Engineering an antibody against prephenate dehydrogenase

The surface considered here belongs to a prephenate dehydrogenase sequence from Alteromonadaceae, possibly a single domain of the enzyme. It is made of helical segments and adjoining loops, with a mixture of hydrophobic, polar and charged side chains.

Target sequence: MLNILENIRQNLALAYEKAQECDQILDQLQQNGQGKFSAIFTDGFVTQATRFKPYVEEIAQDFYPYTQLSEAQQQQIEPQVLAAIVVKLEKVFSTQAKFQQSVSEAE

Starting antibody Fv: VH: QVQLQQSGPELVRPGVSVKISCKGSGYNFTKRATHWVKQSHAKSLEWIGVFKQKKGTANYNQKFKGRATMTVDKSSSTAYMELARLTSEDSAIYYCARFDLFELFFGRFAYWGQGTSVTVSS VL: DIVLTQSPASLAVSLGQRATISCRASESLSSFGTNDLNWFQQKPGQPPKLLISAASHLVSGVPARFIGSGSGTDFSLNIHPVEEDDTAMYFCQQSLKRPYTFGGGTKLEIK

The two are predicted to dock like this:
Amino acid sequence: MLNILENIRQNLALAYEKAQECDQILDQLQQNGQGKFSAIFTDGFVTQATRFKPYVEEIAQDFYPYTQLSEAQQQQIEPQVLAAIVVKLEKVFSTQAKFQQSVSEAE
Amino acid sequence: QVQLQQSGPELVRPGVSVKISCKGSGYNFTKRATHWVKQSHAKSLEWIGVFKQKKGTANYNQKFKGRATMTVDKSSSTAYMELARLTSEDSAIYYCARFDLFELFFGRFAYWGQGTSVTVSS
Amino acid sequence: DIVLTQSPASLAVSLGQRATISCRASESLSSFGTNDLNWFQQKPGQPPKLLISAASHLVSGVPARFIGSGSGTDFSLNIHPVEEDDTAMYFCQQSLKRPYTFGGGTKLEIK
Repeated sequence: MLNILENIRQNLALAYEKAQECDQILDQLQQNGQGKFSAIFTDGFVTQATRFKPYVEEIAQDFYPYTQLSEAQQQQIEPQVLAAIVVKLEKVFSTQAKFQQSVSEAE
Repeated sequence: QVQLQQSGPELVRPGVSVKISCKGSGYNFTKRATHWVKQSHAKSLEWIGVFKQKKGTANYNQKFKGRATMTVDKSSSTAYMELARLTSEDSAIYYCARFDLFELFFGRFAYWGQGTSVTVSS
Repeated sequence: DIVLTQSPASLAVSLGQRATISCRASESLSSFGTNDLNWFQQKPGQPPKLLISAASHLVSGVPARFIGSGSGTDFSLNIHPVEEDDTAMYFCQQSLKRPYTFGGGTKLEIK
């Protein structure tokens, strides 16, 4: 079970790095009168934002309590809880990849 | 105002090649990919491929790979598509198009050339 | 390749009435709550003209009587009220996966 939590932590760090890259592109596009003017995700998140970073921060907030548990307590985490975090991560990664592909296709 | 101006009609014999030009104006040509689309007599539209001017690379629909060649002359802001070994089935209107972002998640063909008619006669 | 099937192939509608054109995709066009389906109008001797992006977004300068709807695999273009200027071919088109593909087209005529 520690391997699952470590995988989530590593993917969360990667999602944050990609969010910085994507958000810089969005900032540049907005300066030229383009960009994202509605929320990036329409469902699956409490956050409503036109950038990726706030969504990755929501996932980090969902994940943080489980990093504070003892090893014994971590063994008792319900699988659905971790699966929900993974689903959010997968949505972010897929959308970041589609965004970067869309930018590449227009270039 | 974005414009894509294509070369004029072509009448050719089977087995030869045709090379169509598409001059882009009103935008930064070197930062925008150029797409090519075939419209046959049956009114069907087929994506031929894309030349990504920024990277200098081309991607082709498998159906046209090996026969279609897309190139660009950056100095004249002109894209080219050459189609080899023509048959009567290649008689069609050929368009260049600019693929734009919408809401940063969707590509769309927002701008089209006027079309170039190619007639392959025996 | 994603196949787009349009119906009907041809449609005749009285002036002022509603025209409905269907597009069905061989696989879902959804990506995180949005759909990579576009609608085009084409008049004789002209290139395709973009009407609708992302299934339902009306392109600037296109009359509001054009309404795109649907999700997943089933999409429609509604034109209400139909005007004489709407006589054209209509195509759906997907940008989700290469090769990008088009529907077979629907010819709309005004009775």

All structures and binding effects are computed estimates that experiments would have to confirm. H: and L: mark the antibody's heavy and light chains, and unprefixed residues belong to the target. Numbering runs sequentially along each chain. Each mutant is compared with the parent, the best design so far.

The first mutant combines H:A33I in CDR-H1 with L:Y100E in CDR-L3. The starting antibody cannot be placed reliably on the target, so its residues have no known contacts. The mutant is predicted to bind worse. It gains a branched side chain and trades a ring for an acid, but remains unplaced, leaving the cause unclear.

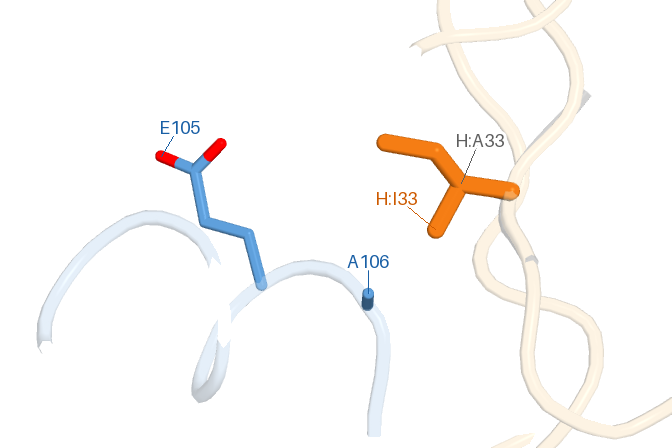
H:A33I near Glu105 and Ala106, with the old binder laid onto the new pose; close-ups show old side chains in gray, new ones in orange and target residues in blue. These views use one predicted model apiece and draw its polar contacts as dashes; the text counts only contacts that most of the models share.

Next, H:A33K puts a positive charge at the same site, while L:S31W adds a large ring to CDR-L1. These swaps are predicted to weaken binding, again without a trustworthy pose.

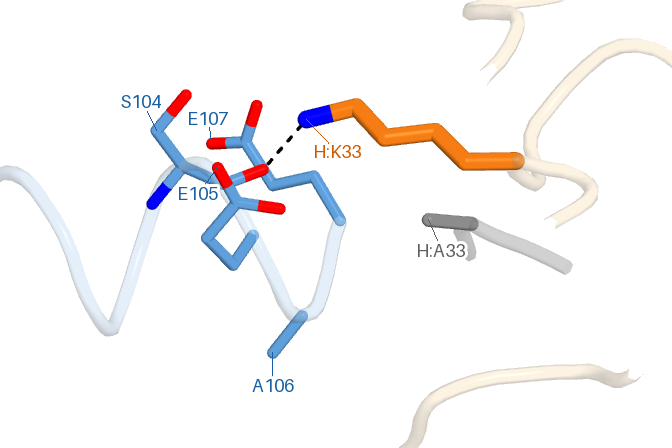
H:A33K with Ser104, Glu105, Ala106 and Glu107.

H:R32Y replaces a CDR-H1 charge with an aromatic ring, and L:L96A shortens a CDR-L3 side chain. This mutant is also predicted to bind worse, with no dependable contacts to explain why.

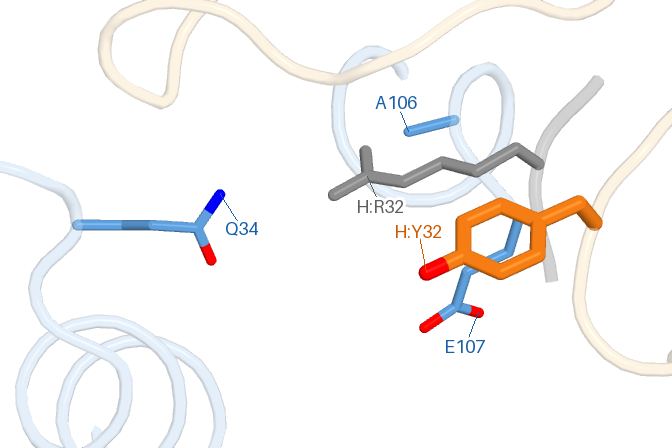
H:R32Y with Gln34, Ala106 and Glu107.

Within CDR-L3, L:L96R introduces a charge and L:Y100F removes a hydroxyl. Predicted binding weakens, and the placement stays uncertain.

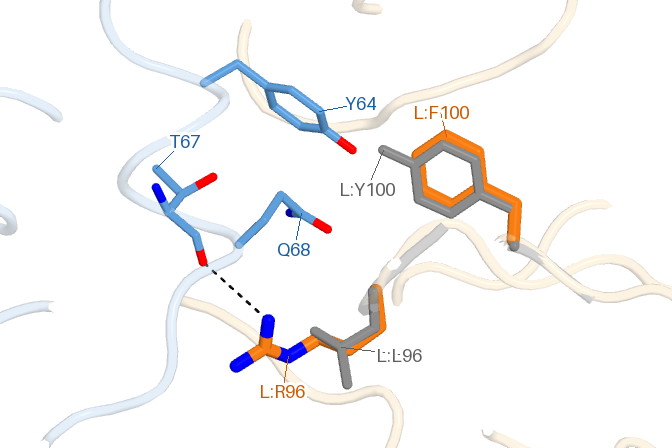
L:Y100F and L:L96R near Tyr64, Thr67 and Gln68, with the old binder laid onto the new pose.

L:L96Y and L:Y100R put the ring and the charge in the opposite order. Predicted binding is about the same as the parent's, and the pose is still unresolved.

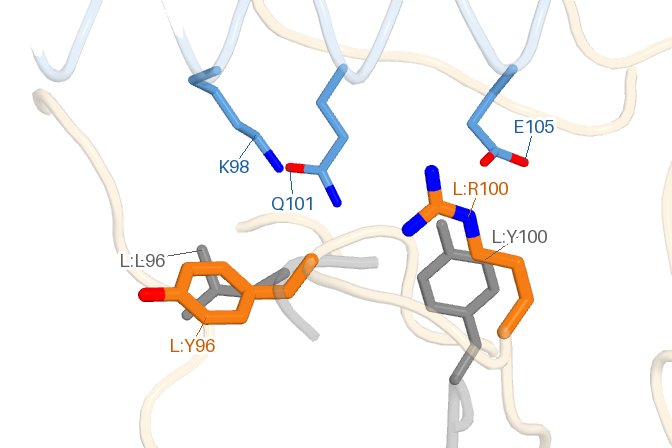
L:Y100R and L:L96Y with Lys98, Gln101 and Glu105.

H:A33R is then paired with H:F105E, which turns a CDR-H3 ring into an acid. The mutant is predicted to bind worse and remains unplaced. Every larger residue tried at H:33 has accompanied a loss, though always alongside another swap.

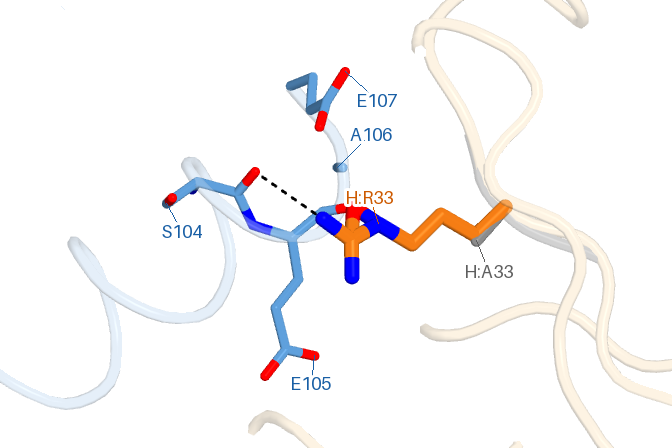
H:A33R near Ser104, Glu105, Ala106 and Glu107, with the old binder laid onto the new pose.

H:E103L removes an acid from CDR-H3, while L:F32W enlarges a CDR-L1 ring. The added hydrophobic surface leaves predicted binding essentially unchanged and the pose unsettled.

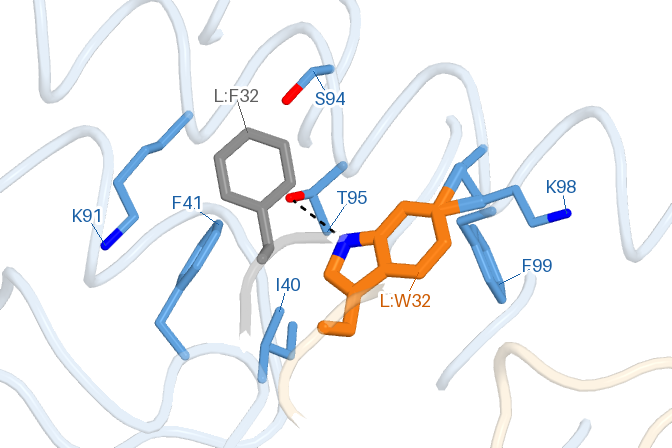
L:F32W with Ile40, Ser94, Thr95, Lys98 and Phe99.

H:E103P and H:F105G replace that acid and a nearby ring with proline and glycine. The pair is predicted to strengthen binding, and this mutant becomes the parent. A pose now emerges, although H:Pro103 makes no persistent contact and H:Gly105 only grazes Lys98. Proline restricts the backbone and glycine permits unusual turns, so the benefit may lie in the loop's shape.

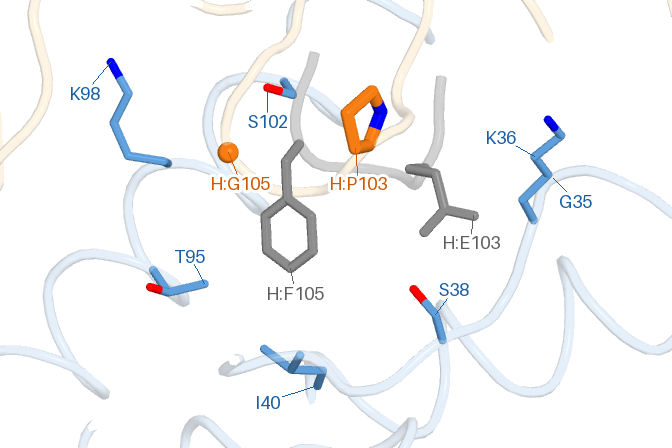
H:F105G and H:E103P with Gly35, Lys36, Ile40, Lys98 and Ser102.

The next swaps are H:G107L in CDR-H3 and L:F32L. In the parent, H:Gly107 brushes Ser102, and L:Phe32 rests against Ser94, Ala97 and Lys98. The mutant is predicted to bind far better and is carried forward. H:Leu107 lies against Ser102 and Glu105, while L:Leu32 retains Ala97 and Lys98. The pose shifts, bringing H:Pro103 onto Leu26 and Ile40 as H:Ala33 and H:His35 lose contacts at the target's C-terminus. The leucines plausibly fit the helix surface better, but their contributions cannot be separated.

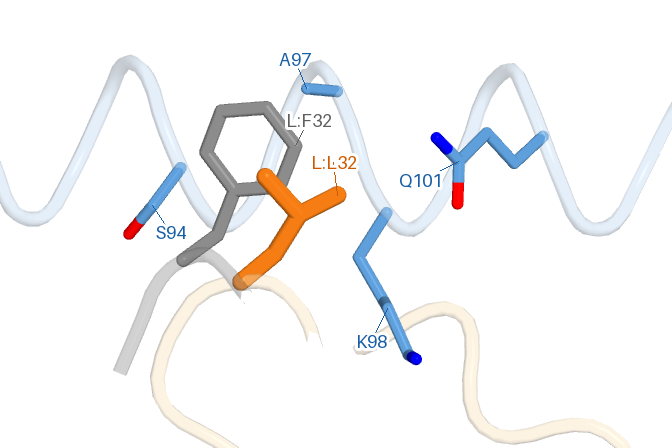
L:F32L with Ser94, Ala97, Lys98 and Gln101.

H:K54P alters a CDR-H2 lysine that forms a salt bridge with Glu107, and H:L107A trims the leucine lying against Ser102 and Glu105. Together they are predicted to weaken binding greatly. Neither new residue holds a contact, and the hydrogen bond from H:Lys52 to the Ser104 backbone disappears. Alanine is probably too short to reach the helix, while proline removes the charge and may distort its loop.

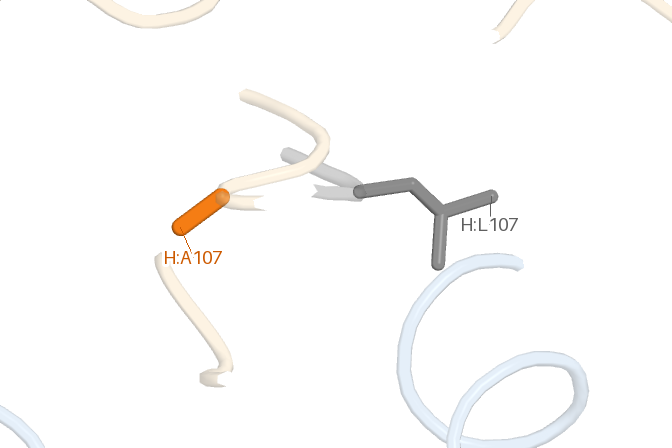
H:L107A, with the old binder laid onto the new pose and no target residue close enough to draw.

At the base of CDR-H3, H:R98E reverses a charge that grazes Gln34, and H:F99H replaces a ring contacting Glu105 and Ala106. Predicted binding hardly changes, so the parent stays. H:Glu98 has no lasting contact and H:His99 only skims Glu105. New contacts from H:Tyr27 to Gln34 and from H:Lys52 to Glu105 may compensate.

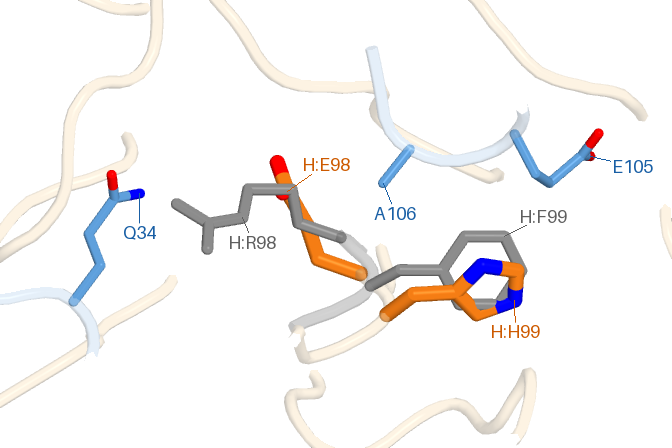
H:F99H and H:R98E with Gln34, Glu105 and Ala106.

H:G105R enlarges a glycine lightly touching Lys98, Phe99 and Ser102, while L:T34L changes a CDR-L1 threonine at the edge of Lys98. The mutant is predicted to bind worse. The arginine lies along Thr95, Lys98 and Phe99 and hydrogen bonds to the Ile40 backbone, but L:Leu34 loses touch with the target. H:Leu101 also leaves Leu29, and H:Pro103 leaves Leu26 and Ile40. The arginine may gain its contacts by displacing its neighbors from hydrophobic surface.

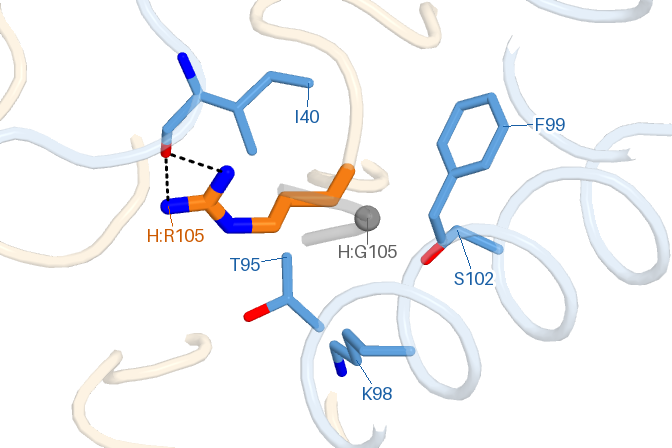
H:G105R with Ile40, Thr95, Lys98, Phe99 and Ser102.

H:F99Y adds a hydroxyl to the ring beside Glu105 and Ala106, and L:L32G removes the side chain covering Ala97 and Lys98. This mutant is predicted to bind far worse. The tyrosine keeps only Glu105, while the glycine makes a backbone hydrogen bond to Thr95. Since histidine at H:99 was tolerated in another pairing, losing the leucine's nonpolar contact is the likelier cause, though it is not tested alone.

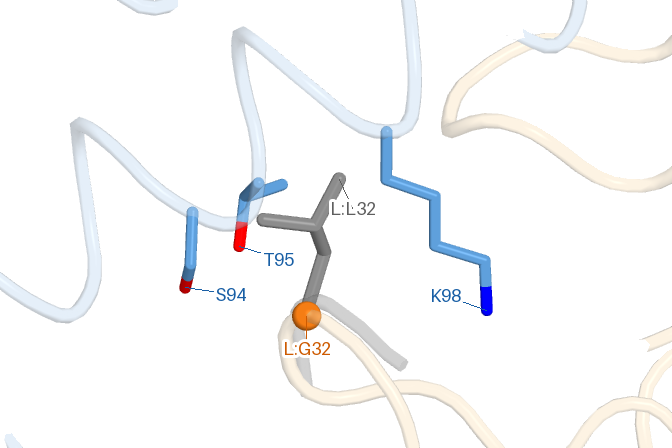
L:L32G near Ser94, Thr95 and Lys98, with the old binder laid onto the new pose.

H:K54Q neutralizes the lysine paired with Glu107, and H:L104P replaces a CDR-H3 leucine that contacts Ile40. The swaps are predicted to strengthen binding, giving a new parent. H:Gln54 only brushes Glu107, but H:Pro104 nestles among Leu26, Phe37, Ile40, Phe52 and Phe99, as H:Pro103 gives up Leu26 and Ile40. H:Arg98 gains a hydrogen bond to the Gly33 backbone, and the H:Leu101 backbone bonds to Gln34. The compact ring probably seats the loop in this hydrophobic patch. The salt bridge appears dispensable, which suggests that the earlier large loss came from H:L107A or from proline at H:54.

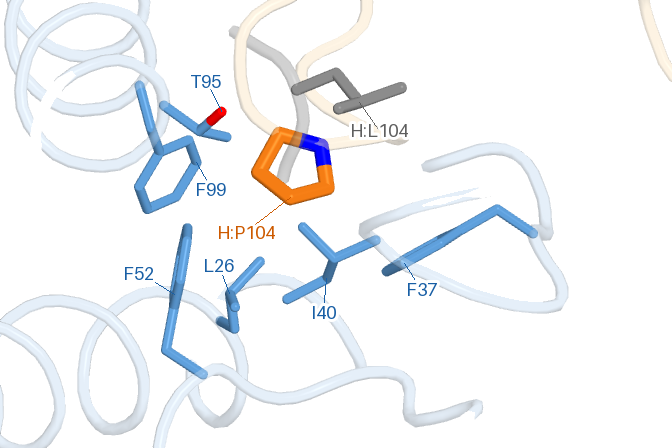
H:L104P with Leu26, Phe37, Ile40, Phe52 and Phe99.

H:L101Y enlarges a leucine contacting Leu29, Ser102, Val103 and Ala106, and L:Y100W replaces a tyrosine that hydrogen bonds to Glu105. The mutant is predicted to bind worse. H:Tyr101 additionally reaches Ile25 and Phe99 and bonds to Glu107, but the backbone bonds to Gln34 and Gly33 vanish, and H:Phe102 leaves Leu29. L:Trp100 touches Glu105 without a hydrogen bond. Extra bulk seems to cost well-placed polar contacts.

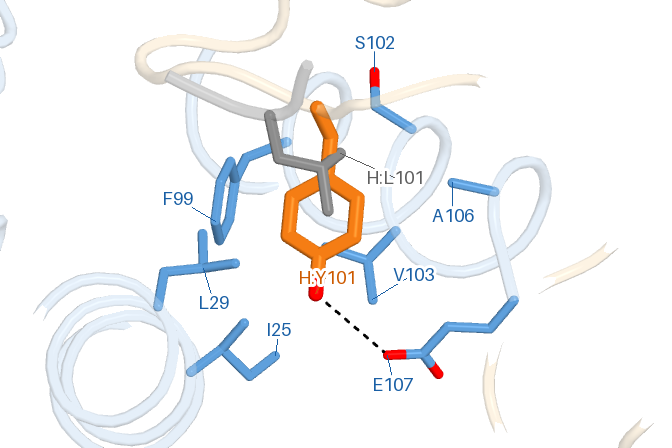
H:L101Y with Ile25, Leu29, Phe99, Val103, Ala106 and Glu107.

The best design therefore carries H:K54Q, H:E103P, H:L104P, H:F105G, H:G107L and L:F32L. It is predicted to bind far better than the starting antibody, with a confidently modelled interface.

Final sequence: VH: QVQLQQSGPELVRPGVSVKISCKGSGYNFTKRATHWVKQSHAKSLEWIGVFKQQKGTANYNQKFKGRATMTVDKSSSTAYMELARLTSEDSAIYYCARFDLFPPGFLRFAYWGQGTSVTVSS VL: DIVLTQSPASLAVSLGQRATISCRASESLSSLGTNDLNWFQQKPGQPPKLLISAASHLVSGVPARFIGSGSGTDFSLNIHPVEEDDTAMYFCQQSLKRPYTFGGGTKLEIK

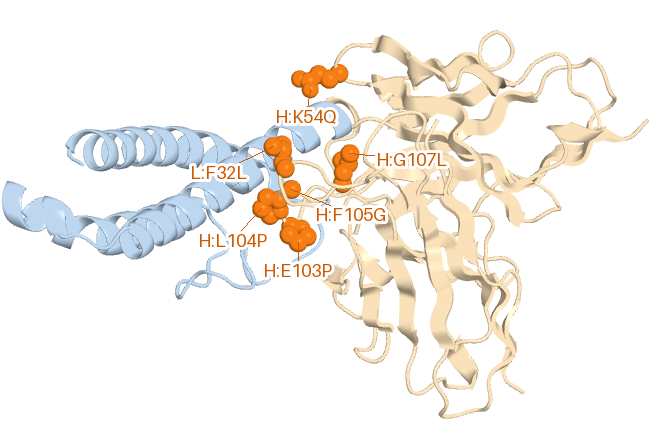
The final complex, with the target in pale blue, the binder in pale orange and side chains that differ from the start as orange spheres.

For this target, the predictions favor a hydrophobic CDR-H3 that fits closely. H:Leu101 and H:Phe102 cover Leu29 and its neighbors, H:Pro103 meets Phe37, and compact H:Pro104 occupies the patch around Leu26, Ile40 and Phe52, with glycine following at H:105. Leucines at H:107 and L:32 cover the C-terminal helix. Polar groups complete the interface: H:Arg98, H:Asp100 and H:Tyr111 bond to the backbone at Gly33 or Gly35, L:Asp36 pairs with Lys98, and L:Arg98 and L:Tyr100 engage Glu105. Although all swaps were made in pairs, the predictions argue against shrinking the leucines at H:107 and L:32, adding bulk at H:101 or H:105, or giving up the hydrogen bond from L:Tyr100.